The target is an iron-sulfur cluster biosynthesis family protein from Paenibacillus.

Target sequence: MTLTSSASEQLAKRLGGHPGTLRLVYDSEGCGCAVDGVAALWITGAPENGDVSVADGPPAGIWIDPRQLIFFEDNVKLDYREHARSFRLYSDNQIYSGSLSVIDRRPAPIV

Starting nanobody, numbered sequentially along the chain: QVQLVESGGGLVQPRGSLRLSCAASGFTSSIKAISWYRQAPGKEREMVSTIVSFSGYTNYSDSVKGRFTISRDNAKNTVYLHMNSLKPEDTAVYYCNAYARYSGPWGQGTQVTVSS

Structure prediction before any mutation:
């Protein structure tokens, strides 16, 4: 998995100077169909036990549950399109998401 | 369909070493990752180590970090588990498993016995 400089820069903004890691997830439960699923990117505090790395960043490593590797090609790319204000997750063969959700699951800081 | 055959198990003394082999055949281009698992008597099967096919990334369970090394030989479609500094608690049947679209059932595994 590769990140464009625009994607890396925008993810750094989403991290907000706080520690975190990224998790690529594929949710197929919503439809009950093997081809219907939703890719998303989670900001977490640390990788889950047993996760494997698919990118080093910057700004942070991207991790995945190895059971979900079958839902992605080896050469997946992440871009941020400034005009659309959205992340695009794609390969040379397909678009996984034209507007990838980036969900911050870290606990809120106590003020 | 992907088929995996484990080999290389045996009886070894504590602090000894073994190399396990996981030979893949069939639709091997679909393999995303290969993991070693083990199951000791009366225990659940647990993950030992994983290697990712595309990147070569490896991970290890805490119980084996620093003692076991996973590696691959793409020309032979074979993944190895190099086990060093073996302990009696490493006694188990060892299985390899592929994360692939068309993976087959679990194999019979290979027995590793570390005797005192």
């Amino acid at each position: 998995m590769t990140l464009t400089s625009s994607a890396s820069e925008q993810l750094a903004k989403r991290l907000g100077g706080h520690p975190g890691t990224l998790r690529l997830v594929y949710d197929s439960e919503g439809c009950g169909c093997a081809v219907d699923g939703v890719a998303a990117l989670w900001i977490t505090g640390a990788p889950e036990n047993g996760d494997v790395s698919v990118a080093d960043g910057p700004p942070a490593g991207i991790w995945i549950d190895p059971r979900q590797l079958i839902f992605f090609e080896d050469n997946v790319k992440l871009d941020y399109r400034e005009h659309a204000r959205s992340f695009r997750l794609y390969s040379d063969n397909q678009i996984y998401s034209g507007s990838l959700s980036v969900i911050d699951r870290r606990p809120a800081p106590i003020v | 369909q992907v088929q995996l055959v484990e080999s290389g198990g045996g009886l070894v003394q504590p602090r000894g070493s073994l190399r396990l082999s996981c030979a893949a055949s069939g639709f091997t281009s679909s393999i995303k990752a290969i993991s070693w698992y083990r199951q000791a008597p009366g225990k659940e099967r647990e993950m030992v180590s994983t290697i990712v096919s595309f990147s070569g990334y490896t991970n290890y369970s805490d119980s084996v970090k620093g003692r076991f090394t996973i590696s691959r030989d793409n020309a032979k479609n074979t993944v190895y588990l190099h086990m060093n500094s073996l302990k009696p608690e490493d006694t188990a049947v060892y299985y390899c498993n592929a994360y692939a679209r068309y993976s087959g059932p679990w194999g019979q595994g290979t027995q590793v016995t570390v005797s005192s």

Every statement about binding here rests on an assessment of predicted structures, so both structures and outcomes are computed rather than measured.

## Candidate 1: A100S

What happens when Ala100, in the binder's CDR3 loop, gains a hydroxyl group and becomes serine?

Prediction: The candidate is predicted to bind better. Alanine only grazes target Ile70, and serine does the same, so the contacts do not explain the gain. A small polar side chain may suit the local shape of the loop. A100S is carried forward into the parent sequence, the best design so far, on which each new candidate is built and against which it is judged.

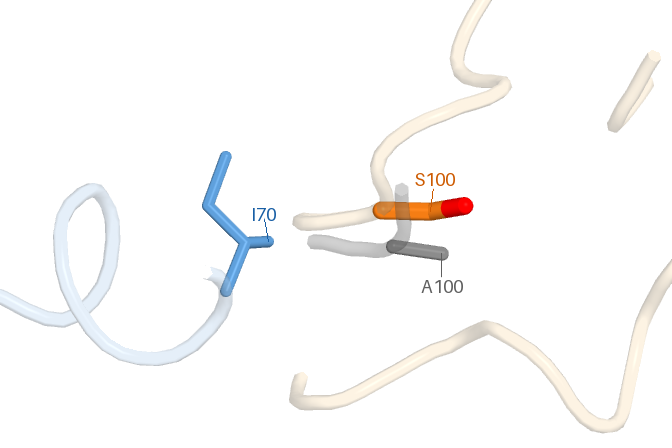
A100S beside target Ile70, with the old side chain in gray, the new one in orange and the target in blue. The close-ups each come from a single predicted structure, whose polar contacts are dashed; some don't hold up in repeat predictions, and the text doesn't count them.

## Candidate 2: Y57W

Binder Tyr57 lies in CDR2. How does the larger ring system of tryptophan fare here?

Prediction: Predicted affinity decreases sharply. Both rings rest against target Val52, Ser53 and Trp63, so no lost partner accounts for the result. Tryptophan may fit the same surface less comfortably, or the tyrosine hydroxyl may matter. Tyr57 stays.

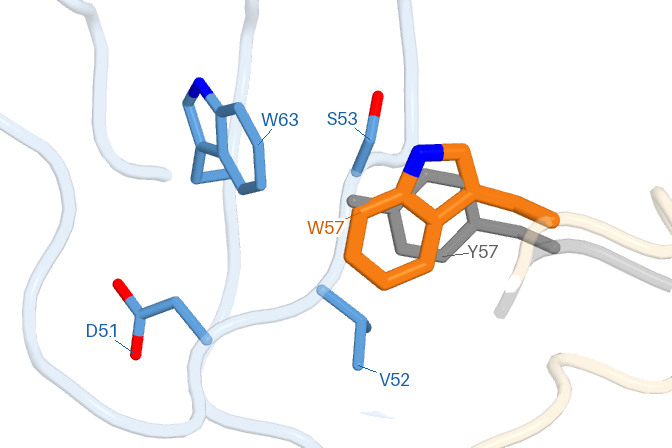
Y57W with target Asp51, Val52, Ser53 and Trp63.

## Candidate 3: K32H

What follows from putting histidine in place of Lys32 in the binder's CDR1?

Prediction: The replacement is computed to be strongly unfavorable. Lysine lies against target Leu69 and Ile70, donates a hydrogen bond to the backbone of Phe72 and forms a salt bridge with Asp74. With histidine, the binder cannot be placed reliably on the target. Being shorter and mostly uncharged, histidine probably cannot both span the hydrophobic patch and pair with the acid. Lys32 is kept.

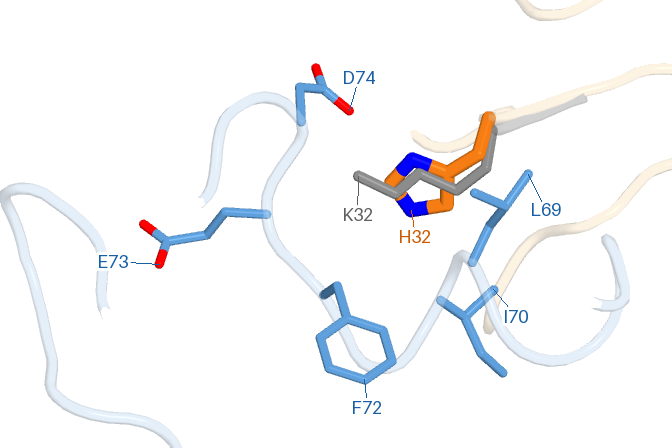
K32H laid onto the parent's pose, with target Leu69, Ile70, Phe72, Glu73 and Asp74.

## Candidate 4: N59D

Aspartate has nearly the shape of asparagine but carries a negative charge. What does it do at binder position 59 in CDR2?

Prediction: Predicted binding is much weaker. Asn59 hydrogen-bonds to the backbone of target Gly50 and Asp51, while the candidate yields no dependable structure of the complex. Aspartate lacks the amide's hydrogen-bond donor and would bring its charge near target Asp51, and either could contribute. The parent sequence is unchanged.

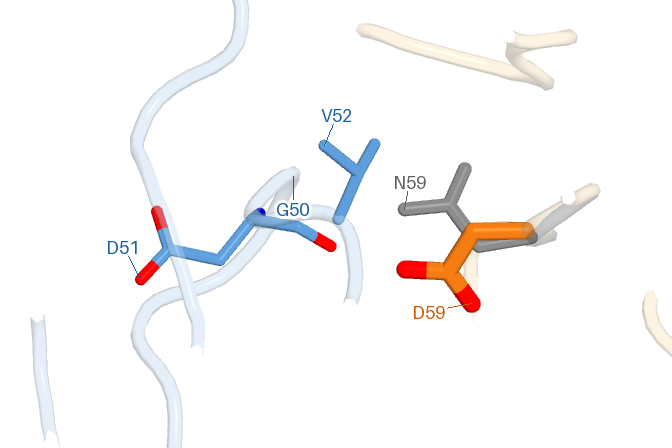
N59D superimposed on the parent's pose near target Gly50, Asp51 and Val52.

## Candidate 5: F54W

How does the binder respond when Phe54 in CDR2 is enlarged to tryptophan?

Prediction: It is predicted to bind far worse. In the parent sequence, phenylalanine sits against target Asp74 and Asn75. Tryptophan keeps Asp74 but trades Asn75 for target Val54. Reaching a hydrophobic neighbor is evidently not enough, perhaps because the bulkier ring must sit differently. Phe54 remains.

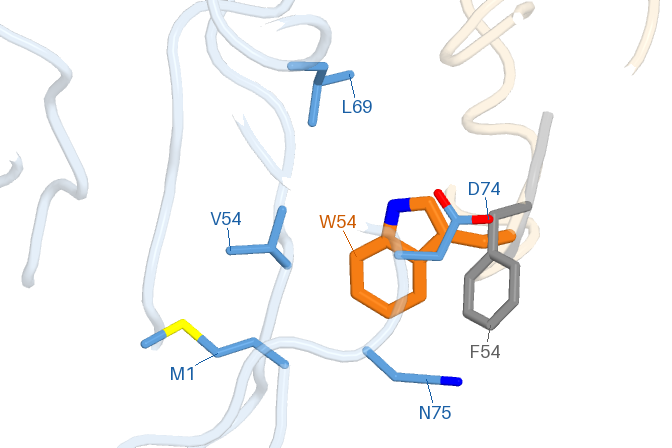
F54W among target Met1, Val54, Leu69, Asp74 and Asn75.

## Candidate 6: Y99G

What is the effect of exchanging Tyr99, in the binder's CDR3, for glycine?

Prediction: Predicted affinity decreases greatly. Tyrosine leans on Pro66 and Arg67 in a helix of the target, and without it the binder's position becomes uncertain. An aromatic face suits both the proline ring and the long arginine side chain. Glycine removes that surface and may also loosen the loop, so Tyr99 is retained.

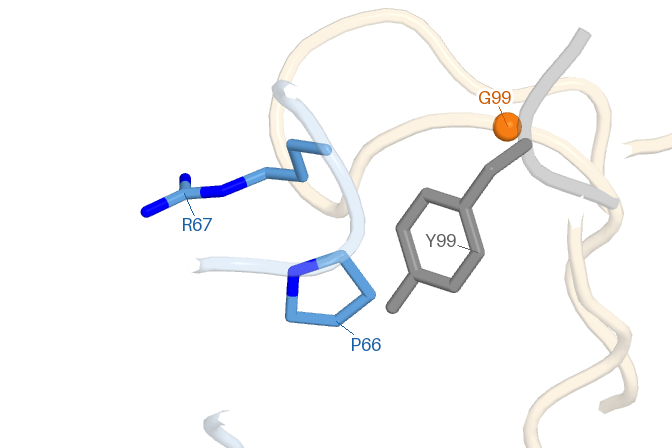
Y99G laid onto the parent's pose beside target Pro66 and Arg67.

## Candidate 7: F54G

Suppose binder Phe54 loses its side chain altogether. How does glycine compare?

Prediction: This is computed to be highly unfavorable. The ring's packing against target Asp74 and Asn75 dwindles to a faint contact with Asp74. The likely cost is the surface that phenylalanine covered, possibly along with added flexibility in CDR2. The replacement is dropped.

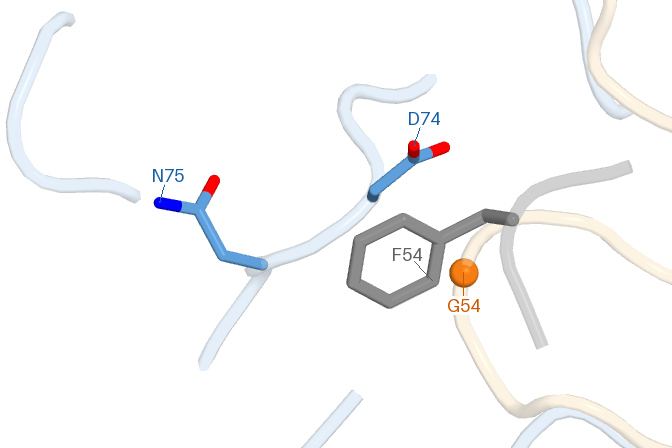
F54G with target Asp74 and Asn75.

## Candidate 8: T50I

Isoleucine is branched like threonine, but larger and nonpolar. What does it change at binder Thr50 in CDR2?

Prediction: Predicted binding is about the same. Threonine contacts target Val52, and isoleucine keeps that contact while also reaching target Pro66. Meanwhile, binder Asn59 loses its hydrogen bond to the backbone of target Asp51. The added packing and the lost bond may offset each other. The parent sequence keeps Thr50.

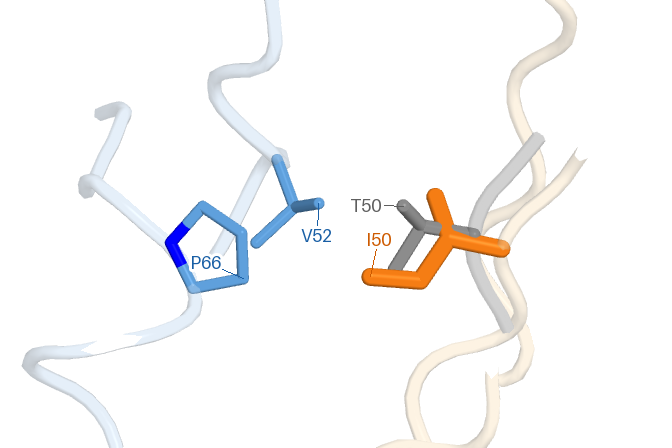
T50I next to target Val52 and Pro66.

## Candidate 9: F54L

What if binder position 54 stays hydrophobic, with leucine in place of phenylalanine?

Prediction: Predicted binding is far weaker. Phenylalanine has a defined seat against target Asp74 and Asn75, whereas the leucine candidate has no trustworthy placement. This suggests that hydrophobicity alone is insufficient and that the size and flatness of the phenyl ring matter. Phe54 stays.

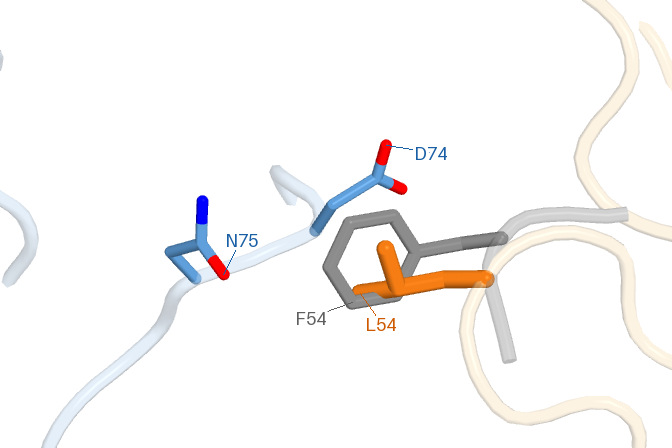
F54L near target Asp74 and Asn75.

## Candidate 10: Y57N

How does a small polar amide, asparagine, compare with the ring of binder Tyr57?

Prediction: The candidate is predicted to bind worse. Tyrosine's packing against target Val52, Ser53 and Trp63 gives way to a hydrogen bond with the backbone of Ser53. Binder Met47 also comes to rest against target Gly50. These new contacts apparently do not repay the loss of the ring, and Tyr57 is kept.

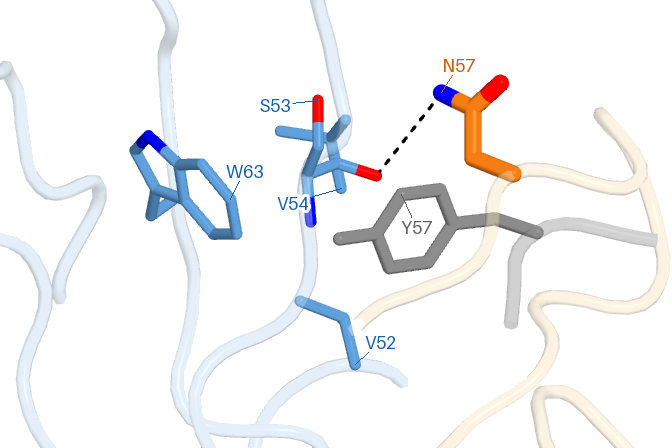
Y57N with target Val52, Ser53, Val54 and Trp63.

## Candidate 11: S103G

What comes of trimming Ser103, in the binder's CDR3, to glycine?

Prediction: Predicted affinity is essentially unchanged. Neither residue makes a lasting contact with the target, which fits a side chain that contributes little to the interface. With no clear gain, the parent sequence keeps Ser103.

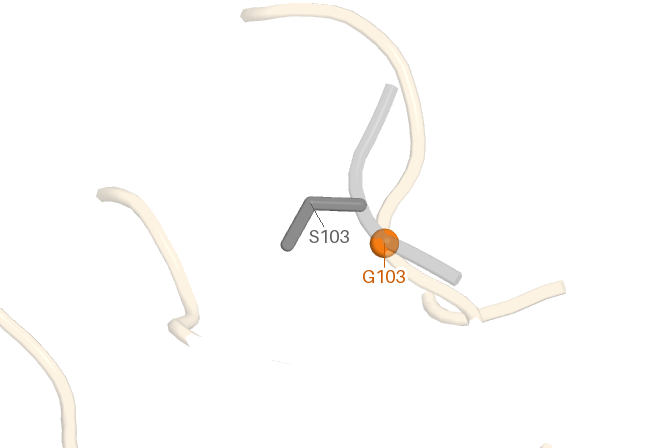
S103G, with no target residue close enough to be drawn.

## Candidate 12: S100G

What does the same serine-to-glycine replacement do at binder position 100?

Prediction: Here it is computed to be very unfavorable. Ser100 only brushes target Ile70, yet the glycine candidate cannot be positioned with any certainty. So light a contact hardly explains the loss. Glycine's backbone freedom may unsettle CDR3, including the neighboring Tyr99. Ser100 is retained.

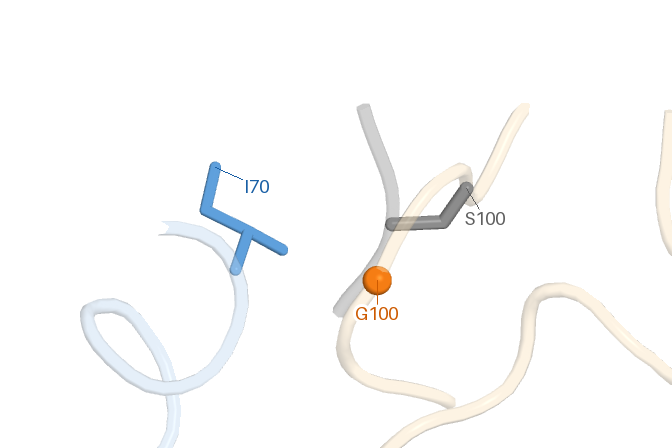
S100G beside target Ile70.

## Candidate 13: F54N

Binder Phe54 has polar neighbors on the target. How does the polar side chain of asparagine fare in its place?

Prediction: Predicted affinity decreases steeply. The parent's ring lies along target Asp74 and Asn75, but no reliable arrangement emerges with asparagine. Polar residues still offer carbon atoms and flat peptide groups to pack against, and a small amide probably covers them poorly. The parent sequence stands.

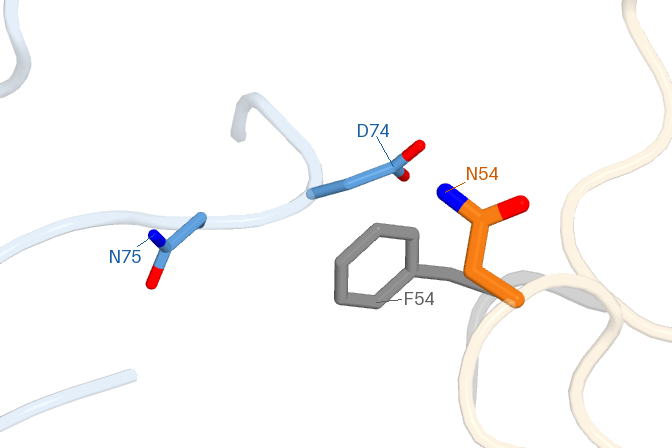
F54N superimposed on the parent's pose, with target Asp74 and Asn75.

## Candidate 14: S100R

What happens when binder Ser100 becomes a long, positively charged arginine?

Prediction: The binder is predicted to bind much worse. Serine sits at the margin of target Ile70, while the arginine complex is too uncertain for its contacts to be read. Arginine may crowd the site or distort the loop. Together with the alanine and glycine results, this suggests a need for a side chain that is present but small. Ser100 stays.

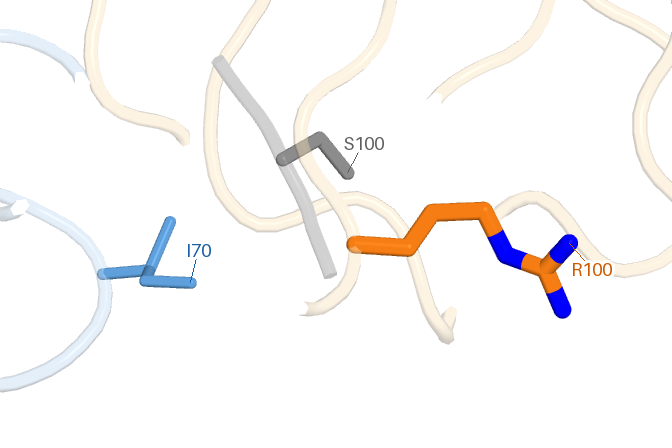
S100R near target Ile70.

## Candidate 15: T50R

How does arginine fare in place of Thr50 in the binder's CDR2?

Prediction: Predicted binding is much weaker. Threonine rests against target Val52, and with arginine no convincing binding geometry is found. Since isoleucine is tolerated, the site seems to accept compact, uncharged side chains and may lack the room or a suitable partner for a long cation. Thr50 remains.

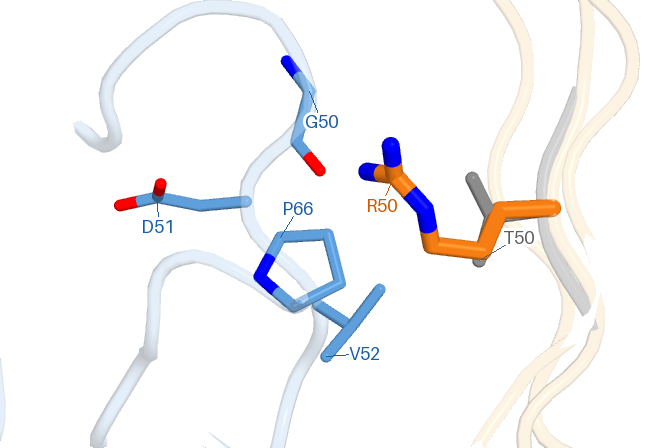
T50R laid onto the parent's pose among target Gly50, Asp51, Val52 and Pro66.

## Candidate 16: S55N

What results from lengthening Ser55, in the binder's CDR2, to asparagine?

Prediction: Predicted affinity increases. Serine has no consistent contact with the target, whereas asparagine hydrogen-bonds to the backbone of target Ser53, in a strand. The adjacent binder Phe54 also gains packing against target Val54, and now lies against that residue and Asp74. The longer amide plausibly bridges a gap that serine cannot and helps seat the ring beside it. S55N joins A100S in the parent sequence.

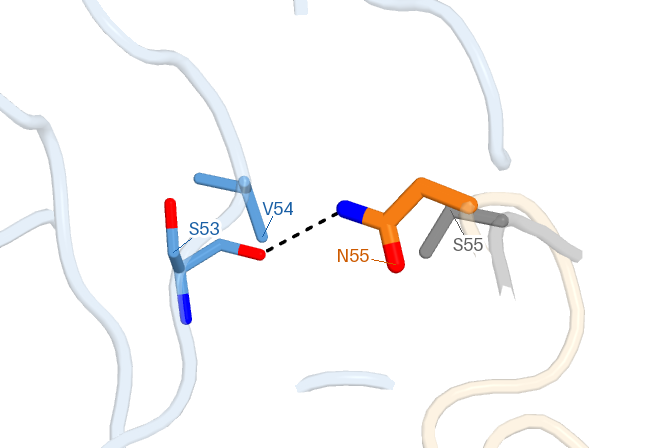
S55N with target Ser53 and Val54.

## Candidate 17: Y57R

With Asn55 in place, what does exchanging binder Tyr57 for arginine do?

Prediction: The replacement is computed to be unfavorable. Arginine hydrogen-bonds to target Ser53, lies along Ser53 and Ala55, and forms a salt bridge with Asp56. Elsewhere, binder Thr50 reaches target Pro66 and binder Val52 reaches target Leu69. However, tyrosine's contacts with target Val52 and Trp63 are lost. That hydrophobic packing may be worth more than polar bonds that must compete with water. Tyr57 is kept.

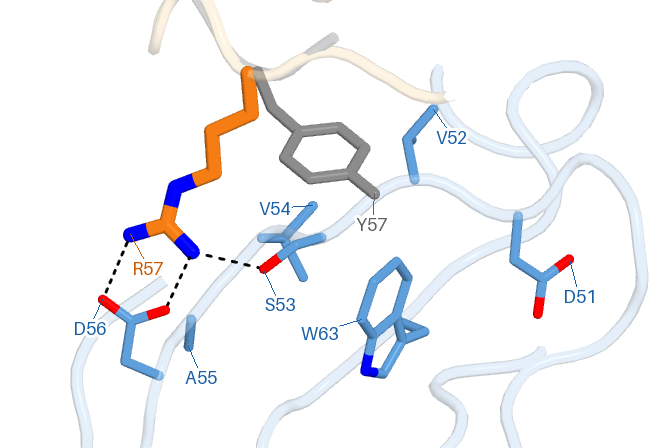
Y57R with target residues including Val52, Ser53, Ala55, Asp56 and Trp63.

## Candidate 18: F54V

Binder Phe54 now touches a valine on the target. What if it becomes valine itself?

Prediction: The candidate is predicted to bind far worse. Phenylalanine spans target Val54 and Asp74, while valine retains only Asp74, presumably because it is too short to reach both. New packing between binder Asn59 and target Gly50 does not compensate. The parent sequence keeps Phe54.

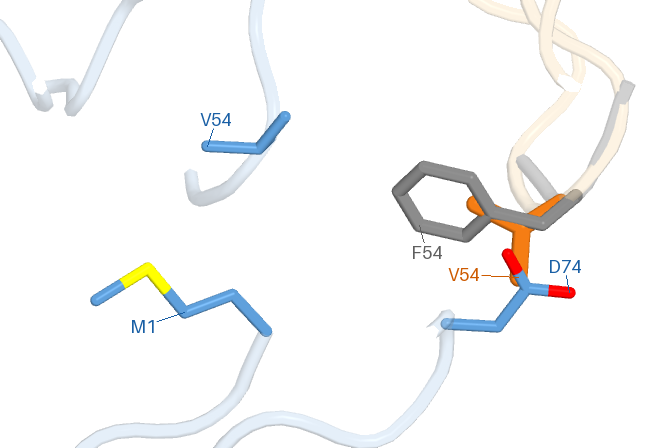
F54V beside target Met1, Val54 and Asp74.

## Candidate 19: N59T

Threonine, like asparagine, is polar and uncharged. How does it do at binder position 59?

Prediction: Predicted binding is weaker. Asparagine's hydrogen bonds to the backbone of target Gly50 and Asp51 are replaced by glancing contacts with target Gly50, Asp51 and Val52. The shorter side chain probably cannot bring its hydroxyl to where the amide reaches. Asn59 stays.

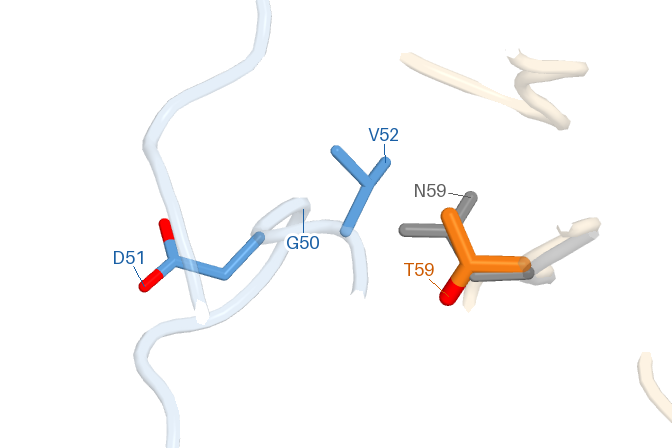
N59T with target Gly50, Asp51 and Val52.

## The resulting design

The best design overall is A100S/S55N. It is predicted to bind far better than the starting nanobody, although its modelled interface carries only moderate confidence.

Final sequence: QVQLVESGGGLVQPRGSLRLSCAASGFTSSIKAISWYRQAPGKEREMVSTIVSFNGYTNYSDSVKGRFTISRDNAKNTVYLHMNSLKPEDTAVYYCNAYSRYSGPWGQGTQVTVSS

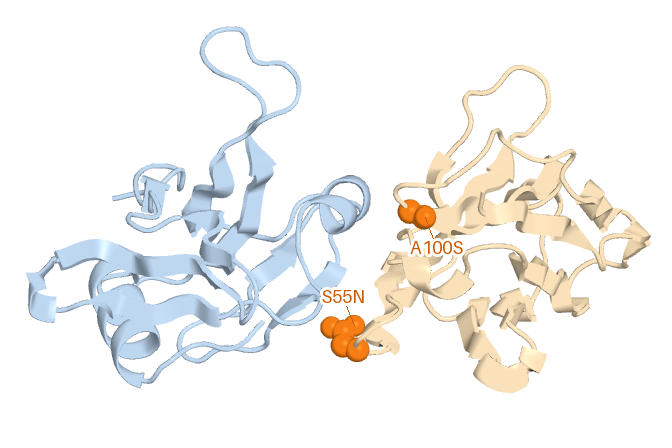
The whole final complex, with the target in pale blue, the binder in pale orange and the A100S/S55N side chains as orange spheres.

The predictions favor a binder that lays CDR2 along target residues Gly50 to Val54. Neutral amides suit the backbone there, with binder Asn55 bonding to target Ser53 and binder Asn59 to target Gly50 and Asp51. Compact side chains at binder Thr50 and Val52 cover target Val52, and isoleucine serves about equally at position 50.

They also favor particular rings: binder Phe54 against target Val54 and Asp74, binder Tyr57 against target Val52, Ser53 and Trp63, and binder Tyr99 against target Pro66 and Arg67. In CDR1, Lys32 supplies a carbon chain for target Leu69 and Ile70 and a charged tip for target Asp74 and the Phe72 backbone. At binder position 100, serine is the best of the residues tried.

Within the binder, the predictions argue against enlarging or removing the rings at 54 and 57, and against histidine at 32, aspartate or threonine at 59, arginine at 50 or 100, and glycine at 99 or 100. What they favor is keeping the established contacts and making modest polar replacements right beside them.